# Designing a minibinder against a DUF86 domain-containing protein from Myxococcota

Target sequence: MGFKEDHPEFQQLVRELMLLRQHNLGFKDGDPQDGLLFFAEAALVCLSLERFVRAVLGADAGEKDTLYNLLQKGVSKGLIRLPWEDQEEGIKKVSAVRNTLLHGNYEQAARDAGCASPAEYFQKQFAGEVESMFKITDHLVKQIDPETGRPRPQEGTRS

Starting binder: DFEEDFLEVLEEISRFFRDLFSDNFGSFDFDDPATLEFLKDFFDIFEDFFDDFFDRVFSGDPEEVLVELLDEFQSKLEEKVDEYLPALSR

Backbone model:
Amino acid sequence: MGFKEDHPEFQQLVRELMLLRQHNLGFKDGDPQDGLLFFAEAALVCLSLERFVRAVLGADAGEKDTLYNLLQKGVSKGLIRLPWEDQEEGIKKVSAVRNTLLHGNYEQAARDAGCASPAEYFQKQFAGEVESMFKITDHLVKQIDPETGRPRPQEGTRS
Amino acid sequence: DFEEDFLEVLEEISRFFRDLFSDNFGSFDFDDPATLEFLKDFFDIFEDFFDDFFDRVFSGDPEEVLVELLDEFQSKLEEKVDEYLPALSR
């Protein structure tokens, strides 16, 4: 039995992430009604990425691992590779969106992004960060052979 | 096909929020502490729904699971909206 038959949520995650990209394309900066839609999509992509990386790690995923821990394990074991040369930088950037949603530290997130306020952060920076999350998730899903759950043969080599 | 059903759930959740806030609150002020606290509570409710959905949908009837979880999710959100309503309707 193959990896995708053992993890049916894997196929659902891939399809949902692609379809959610279409909904996100209509998002306008600063429209409060679209902000809630976008916030729901941000939560979905973060939770979907976490479940995907857990599926790739299998028994190596700790029950209490955060997204940061899961990504770090996946990178260090050569199972995934983020689209940054500095993998630790990539792990931190991807994890920051989840940390903002989880902790509700929106004023700190705004300051870290160079914004004057949470409203500016949600208007100008958050949408771009979430769009990056979709692209990163798609990038990671494409690295994994859906039949084996391991890096595709022409990948898994790094410099 | 639960993949299609899950996307419909997300769209219904988003439309529910848009209708509720458009009808009752005007525009959100993302600098308002009440809005920010509500977003934090929204994430918690949505995370519980997402985890419940994926834990149950593969061991039961997906359509029945979805209907039950949507009703629970909507009830929790309406309760939180009612809790924040005075502050959000300024």

All structures and binding outcomes described here are computational predictions, not measurements.

## L7→Y + F30→M

Binder L7, in helix 1, lay against target L19, and binder F30, in a loop, against target A119 and F122. With L7→Y + F30→M in place, the target was predicted to be engaged about as well as by the starting design, which was retained. Y7 met target H23 instead, M30 kept the phenylalanine's partners, and the backbone of binder G26 gained a hydrogen bond to target Q33. Methionine may be a workable nonpolar substitute here.

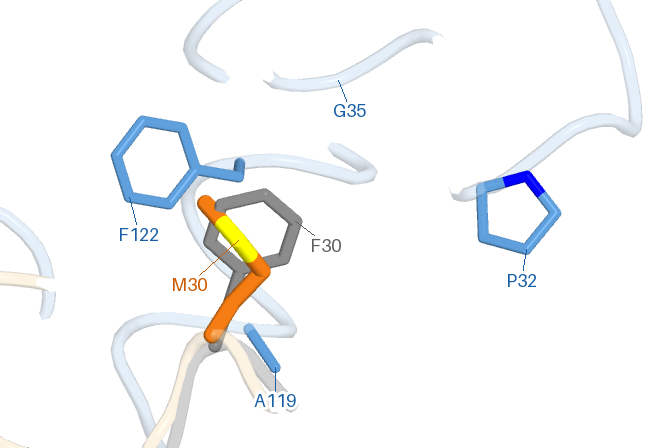
F30→M near target P32, G35, A119 and F122, with the old side chain gray, the new one orange and target residues blue. Throughout, dashed lines are the polar contacts of just the one model drawn; a bond that most other predictions lack is treated as absent in the text.

## L39→Q

Binder L39, in helix 2, contacted the aromatic target residues F39, Y106 and F122. Modeling suggested that L39→Q loosened binding relative to the starting design, and it was dropped. The binder could not be placed reliably, so its new contacts were unknown. A polar amide is probably a poor match for this aromatic cluster.

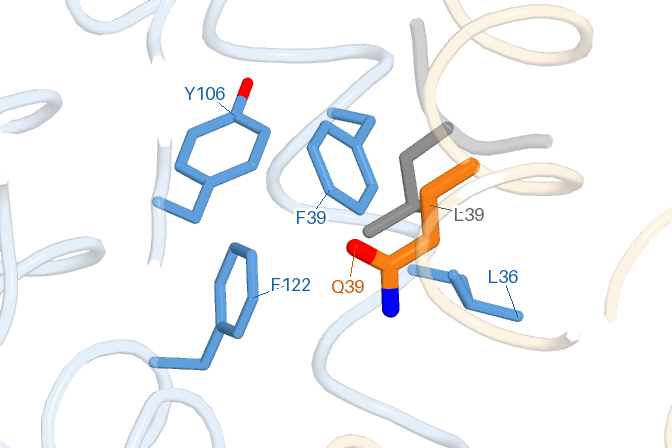
L39→Q with target L36, F39, Y106 and F122.

## F6→Y

Binder F6, in helix 1, rested on target E16. Predicted binding was enhanced by F6→Y, and this variant became the best design so far. Y6 touched target L19 as well as E16. Binder R18 and F21 picked up target L37, while binder F58 lost target E9. Tyrosine keeps the ring and adds a hydroxyl, which plausibly suits a site bordered by a leucine and a carboxylate.

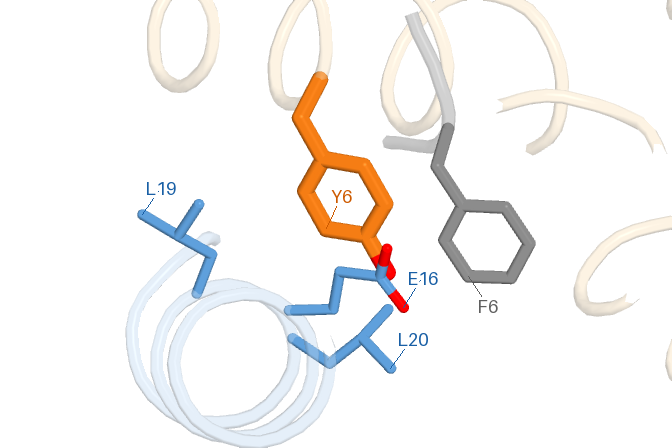
F6→Y with target E16, L19 and L20, the old binder superimposed on the new pose.

## L7→H + D55→Y

Binder L7 contacted target L19, and binder D55, in helix 2, formed a salt bridge with target R51. Calculations indicated that L7→H + D55→Y disfavored complex formation compared with the best design so far, and neither edit was kept. H7 still reached target L19, but Y55 found no consistent partner, and binder F42 lost target L36. Removing the salt bridge is a plausible cause, although the edits were not tested separately.

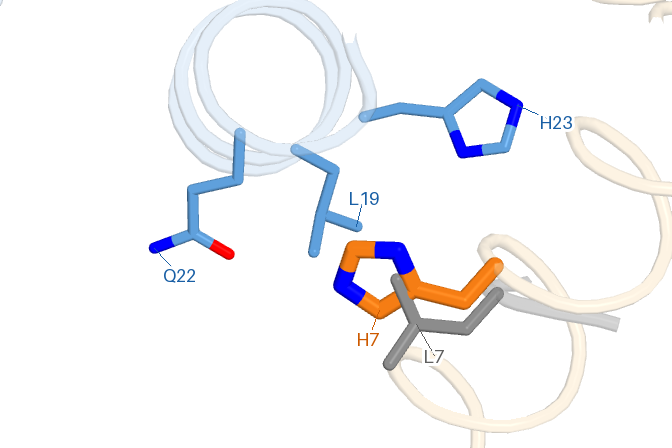
L7→H with target L19, Q22 and H23.

## F50→H

Binder F50, in helix 2, lay against target L44. With F50→H in place, the target was predicted to be engaged better than by the best design so far, and the edit was carried forward. H50 contacted target L47 and R51 and formed hydrogen bonds with target S48 and R51. Binder F54 gained target Q12 and L13, and binder F58 gained target P8, while binder E3 and F21 lost target R15 and L37, respectively. Histidine likely fits this boundary between nonpolar and polar surface because its ring can both pack and hydrogen bond.

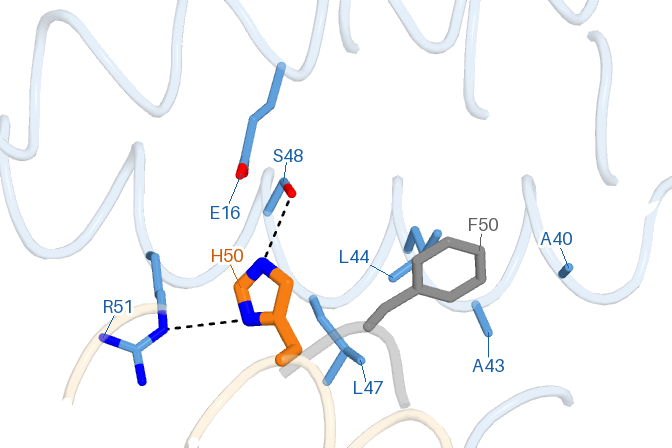
F50→H with target E16, A40, A43, L44, L47, S48 and R51.

## F2→P + D51→E

Binder F2, at the start of helix 1, touched target Q12 and R15, while binder D51, in helix 2, paired with the charge of target R51. The modeled complex suggested that F2→P + D51→E loosened binding versus the best design so far, so the pair was discarded. Neither new residue held a stable contact. Binder E47 gained a salt bridge to target R98, and binder L10 lost target H23. Proline lacks the reach of phenylalanine, and the longer glutamate may have misplaced its charge; either could have contributed.

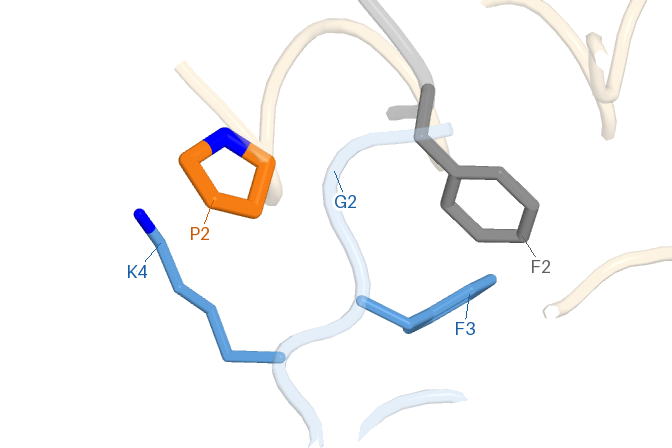
F2→P with target G2, F3 and K4, the old binder superimposed on the new pose.

## F54→Q

Binder F54, in helix 2, spanned target E9, Q12, L13, E16 and R51. Predicted binding was diminished by F54→Q, which was not adopted. The pose shifted, and Q54 kept target R51 and formed a hydrogen bond with target E16. That bond apparently could not replace the broad coverage of an aromatic ring.

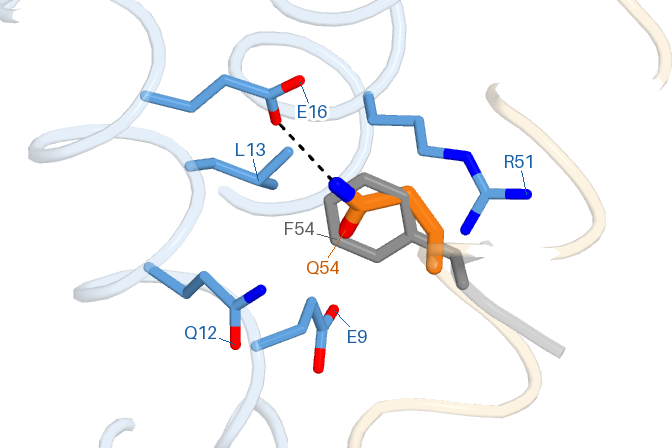
F54→Q with target E9, Q12, L13, E16 and R51.

## S14→E

Binder S14, in helix 1, only grazed target H23 and L37. Calculations indicated that S14→E disfavored complex formation, leaving the best design so far unchanged. E14 lay against target L25, and binder F30 gained target G35. Binder F2 lost target R15, and binder R18 came close to target K28. Repulsion between those positive charges, or a carboxylate placed against leucine, may explain the decline.

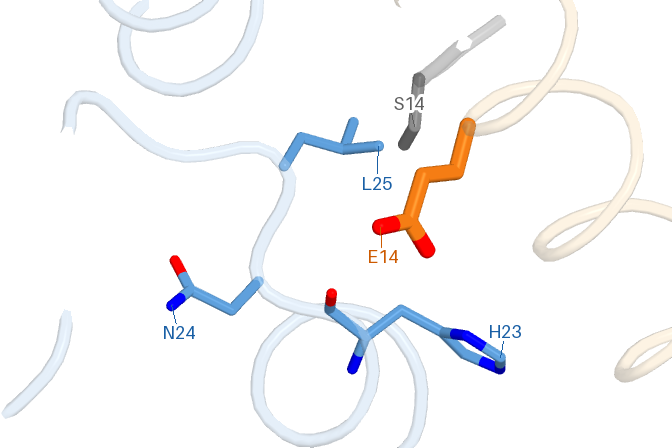
S14→E with target H23, N24 and L25, the old binder superimposed on the new pose.

## F30→Q + L39→I

Binder F30 touched target A119 and F122, and binder L39 touched target F39, Y106 and F122. With F30→Q + L39→I in place, predicted engagement was far worse than for the best design so far, and both edits were dropped. Q30 kept the same neighbors, but I39 lost target F122, and binder F2 lost target R15. Glutamine brought polarity to a nonpolar patch, and isoleucine branches closer to the backbone than leucine. Either change may have weakened the fit around target F122.

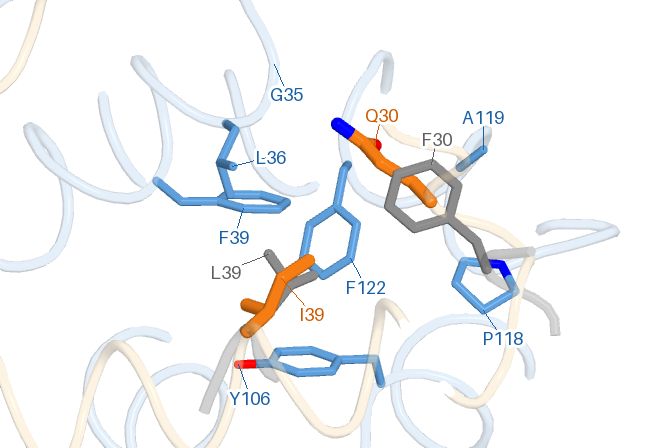
F30→Q + L39→I with target G35, L36, F39, Y106, P118, A119 and F122.

## K40→L

Binder K40, in helix 2, lay along target H103 and G104. Modeling suggested that K40→L greatly loosened binding relative to the best design so far, and it was rejected. No dependable pose emerged. Lysine's long, flexible chain and charged tip may suit this spot better than a branched hydrocarbon, but the earlier contacts did not explain so large an effect.

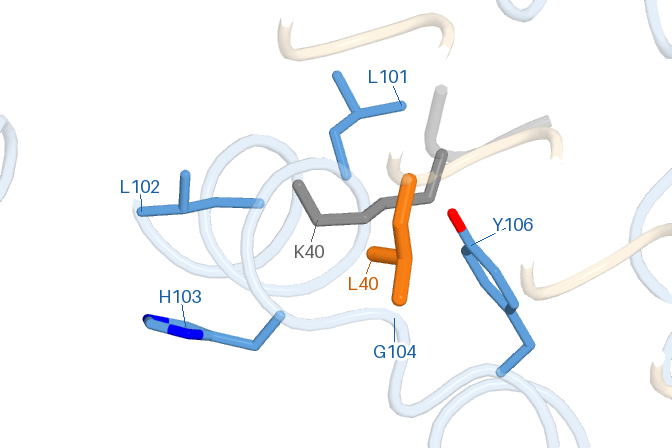
K40→L with target L101, L102, H103, G104 and Y106.

## K40→L + F43→P

Binder K40 bordered target H103 and G104, and binder F43, one helical turn away, sat against target A43, L101 and L102. Predicted binding was sharply diminished by K40→L + F43→P, and the pair was not kept. The binder's placement was again uncertain. Proline removes the ring and tends to disrupt helices, but K40→L alone had already caused a large decline, so the effect of proline could not be separated.

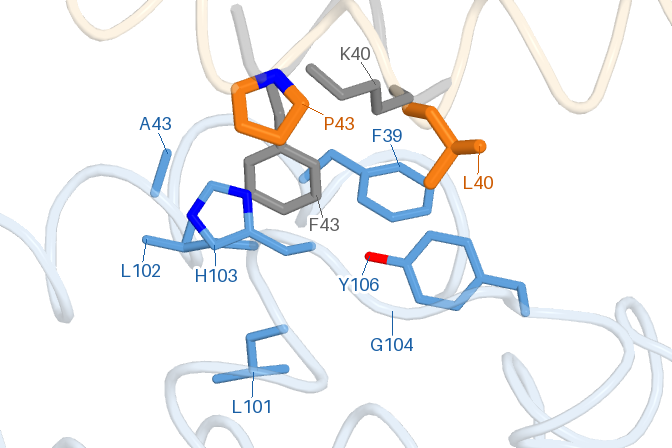
K40→L + F43→P with target F39, A43, L101, L102, H103, G104 and Y106.

## Y6→K + F43→V

Binder Y6 contacted target E16, L19 and L20, and binder F43 contacted target A43, L101 and L102. Calculations indicated that Y6→K + F43→V strongly disfavored complex formation, so the best design so far stood. The model gave no trustworthy arrangement of the complex. Each edit removed an aromatic ring from a leucine-lined site, and lost packing at either or both was the likely cause.

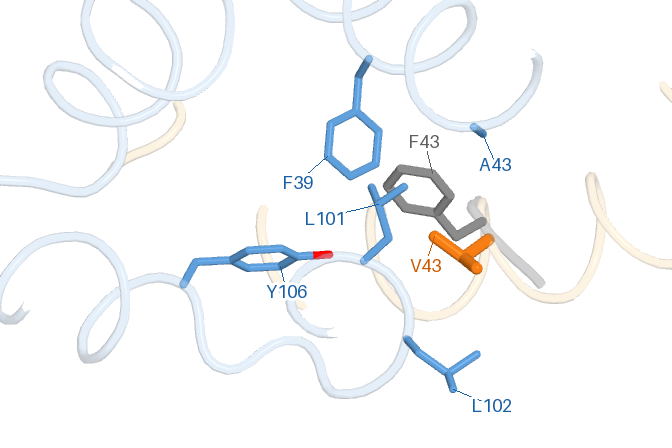
F43→V with target F39, A43, L101, L102 and Y106.

## L10→M + F54→E

Binder L10, in helix 1, touched target L20 and H23, while binder F54 covered target E9, Q12, L13, E16 and R51. With L10→M + F54→E in place, the target was predicted to be engaged less well than by the best design so far, and neither edit was retained. M10 exchanged target H23 for L37. E54 touched target E9 and formed a salt bridge with target R51. Binder F30 gained target F39, and binder H50 gained target L13 but lost its hydrogen bond to target S48. The result was consistent with F54→Q, where a polar bond also seemed unable to replace the ring, though M10 may have contributed.

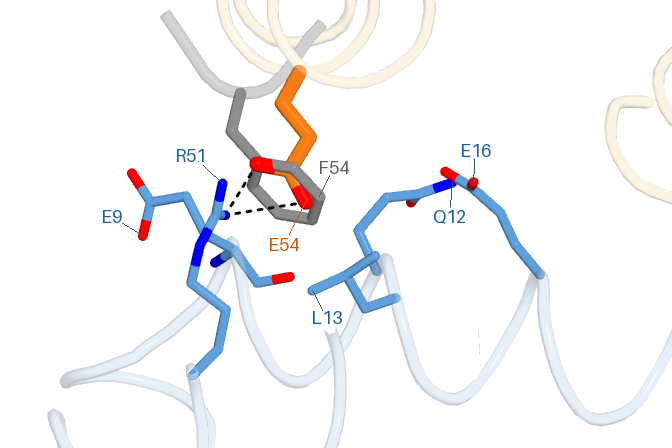
F54→E with target E9, Q12, L13, E16 and R51.

## F21→Q + F25→R

Binder F21, in helix 1, rested on target L36, and binder F25, in the following loop, had no persistent target contact. The modeled complex suggested that F21→Q + F25→R tightened binding versus the best design so far, and both edits were carried forward. Q21 lay against target Q33 and L36 and formed hydrogen bonds with their backbone. R25 remained unpartnered, and binder E47 gained a salt bridge to target R98. The backbone bonds may have helped, as may replacing a possibly exposed phenylalanine with a charged residue; no variant isolated either edit.

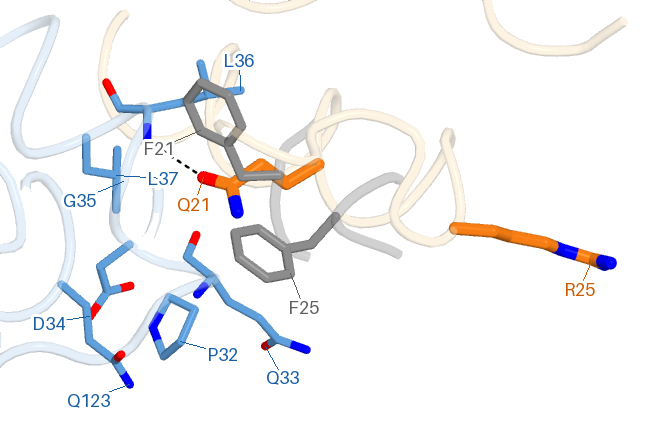
F21→Q + F25→R with target P32, Q33, D34, G35, L36, L37 and Q123.

## E11→D + V57→I

Binder E11, in helix 1, only brushed target H23, and binder V57, in the loop after helix 2, made no regular target contact. Predicted binding was enhanced by E11→D + V57→I, giving a new best design so far. D11 formed a hydrogen bond with target H23, while I57 still lacked a partner. Binder E3 gained a salt bridge to target R15, and binder H50 lost a hydrogen bond to target E16. The shorter acid may have positioned its carboxylate better, although an indirect effect of I57 could not be excluded.

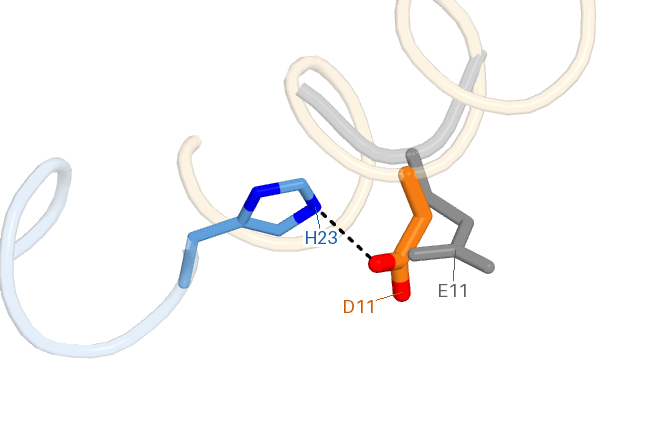
E11→D with target H23.

## D31→E

Binder D31, in the loop before helix 2, touched target A119 and formed hydrogen bonds with its backbone and with target S117. Calculations indicated that D31→E disfavored complex formation relative to the best design so far, and it was discarded. E31 kept the S117 bond and the A119 contact but lost the backbone bond. Binder H50 regained its bond to target E16. The extra methylene probably carried the carboxylate beyond the position needed to engage the backbone.

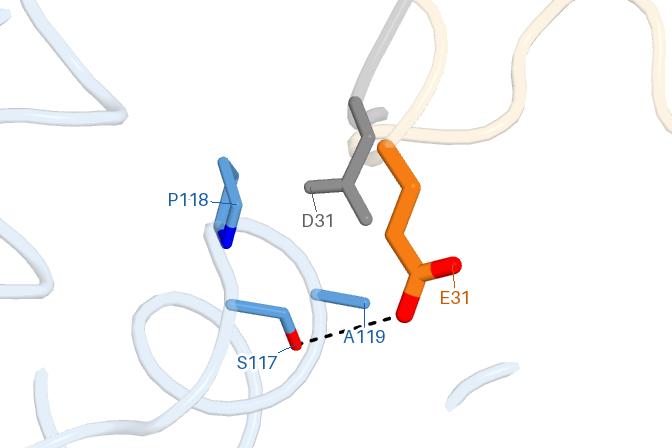
D31→E with target S117, P118 and A119.

## V9→F + L36→Q

Binder V9, in helix 1, had no lasting target contact, whereas binder L36, in helix 2, sat against target Y106 and P118. With V9→F + L36→Q in place, predicted engagement was worse than for the best design so far, and the pair was dropped. F9 gained no partner, and Q36 lost target P118. Binder L10 gained target L25, but binder E3 lost its salt bridge to target R15, and binder F46 lost target F39. Glutamine may cover the tyrosine and proline rings less well than leucine, though F9 could also have disturbed the binder.

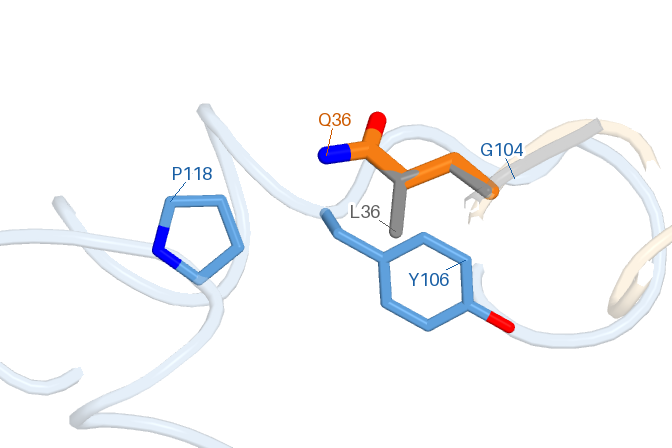
L36→Q with target G104, Y106 and P118.

## Final design

The best design overall carried F6→Y + E11→D + F21→Q + F25→R + F50→H + V57→I.

Final sequence: DFEEDYLEVLDEISRFFRDLQSDNRGSFDFDDPATLEFLKDFFDIFEDFHDDFFDRIFSGDPEEVLVELLDEFQSKLEEKVDEYLPALSR

Its predicted binding was far better than that of the starting design, and its interface was modeled with confidence. Binder Y6 now formed a hydrogen bond with target E16, and binder D11 and H50 kept theirs with target H23 and S48. Binder Q21 still touched target L36, but its backbone hydrogen bonds did not persist.

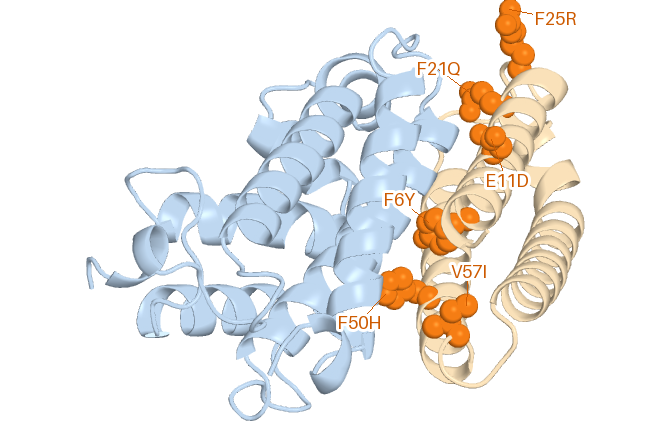
The final complex, with the target pale blue, the binder pale orange and side chains that differ from the start shown as orange spheres.

## What the predictions favor against this target

The predictions favor a nonpolar core, with binder F30, L36 and L39 covering target F39, Y106, P118, A119 and F122, and binder F43 against target A43, L101 and L102. Methionine appeared tolerable at binder position 30. Binder F17, F42 and F46 extend this core but were never varied. Among single edits, the models favor phenylalanine at binder position 54, across target E9, Q12, L13, E16 and R51, and lysine at binder position 40, beside target H103.

Where nonpolar and polar surfaces meet, they favor rings that can hydrogen bond: binder Y6 by target E16 and L19, and binder H50 by target L47 and S48. Short acids appear to suit binder position 31, at target S117 and A119, and, on evidence from paired edits, positions 11 and 51, facing target H23 and R51. Binder E3 and E47 supply modeled salt bridges to target R15 and R98.

The predictions argue against glutamine at binder position 39, leucine at 40, glutamate at 14 or 31, and trading the ring at 54 for a polar bond. Paired edits also caution, less conclusively, against glutamine at binder position 30 or 36, isoleucine at 39, removing the rings at 2, 6 or 43, and losing the acid at 55.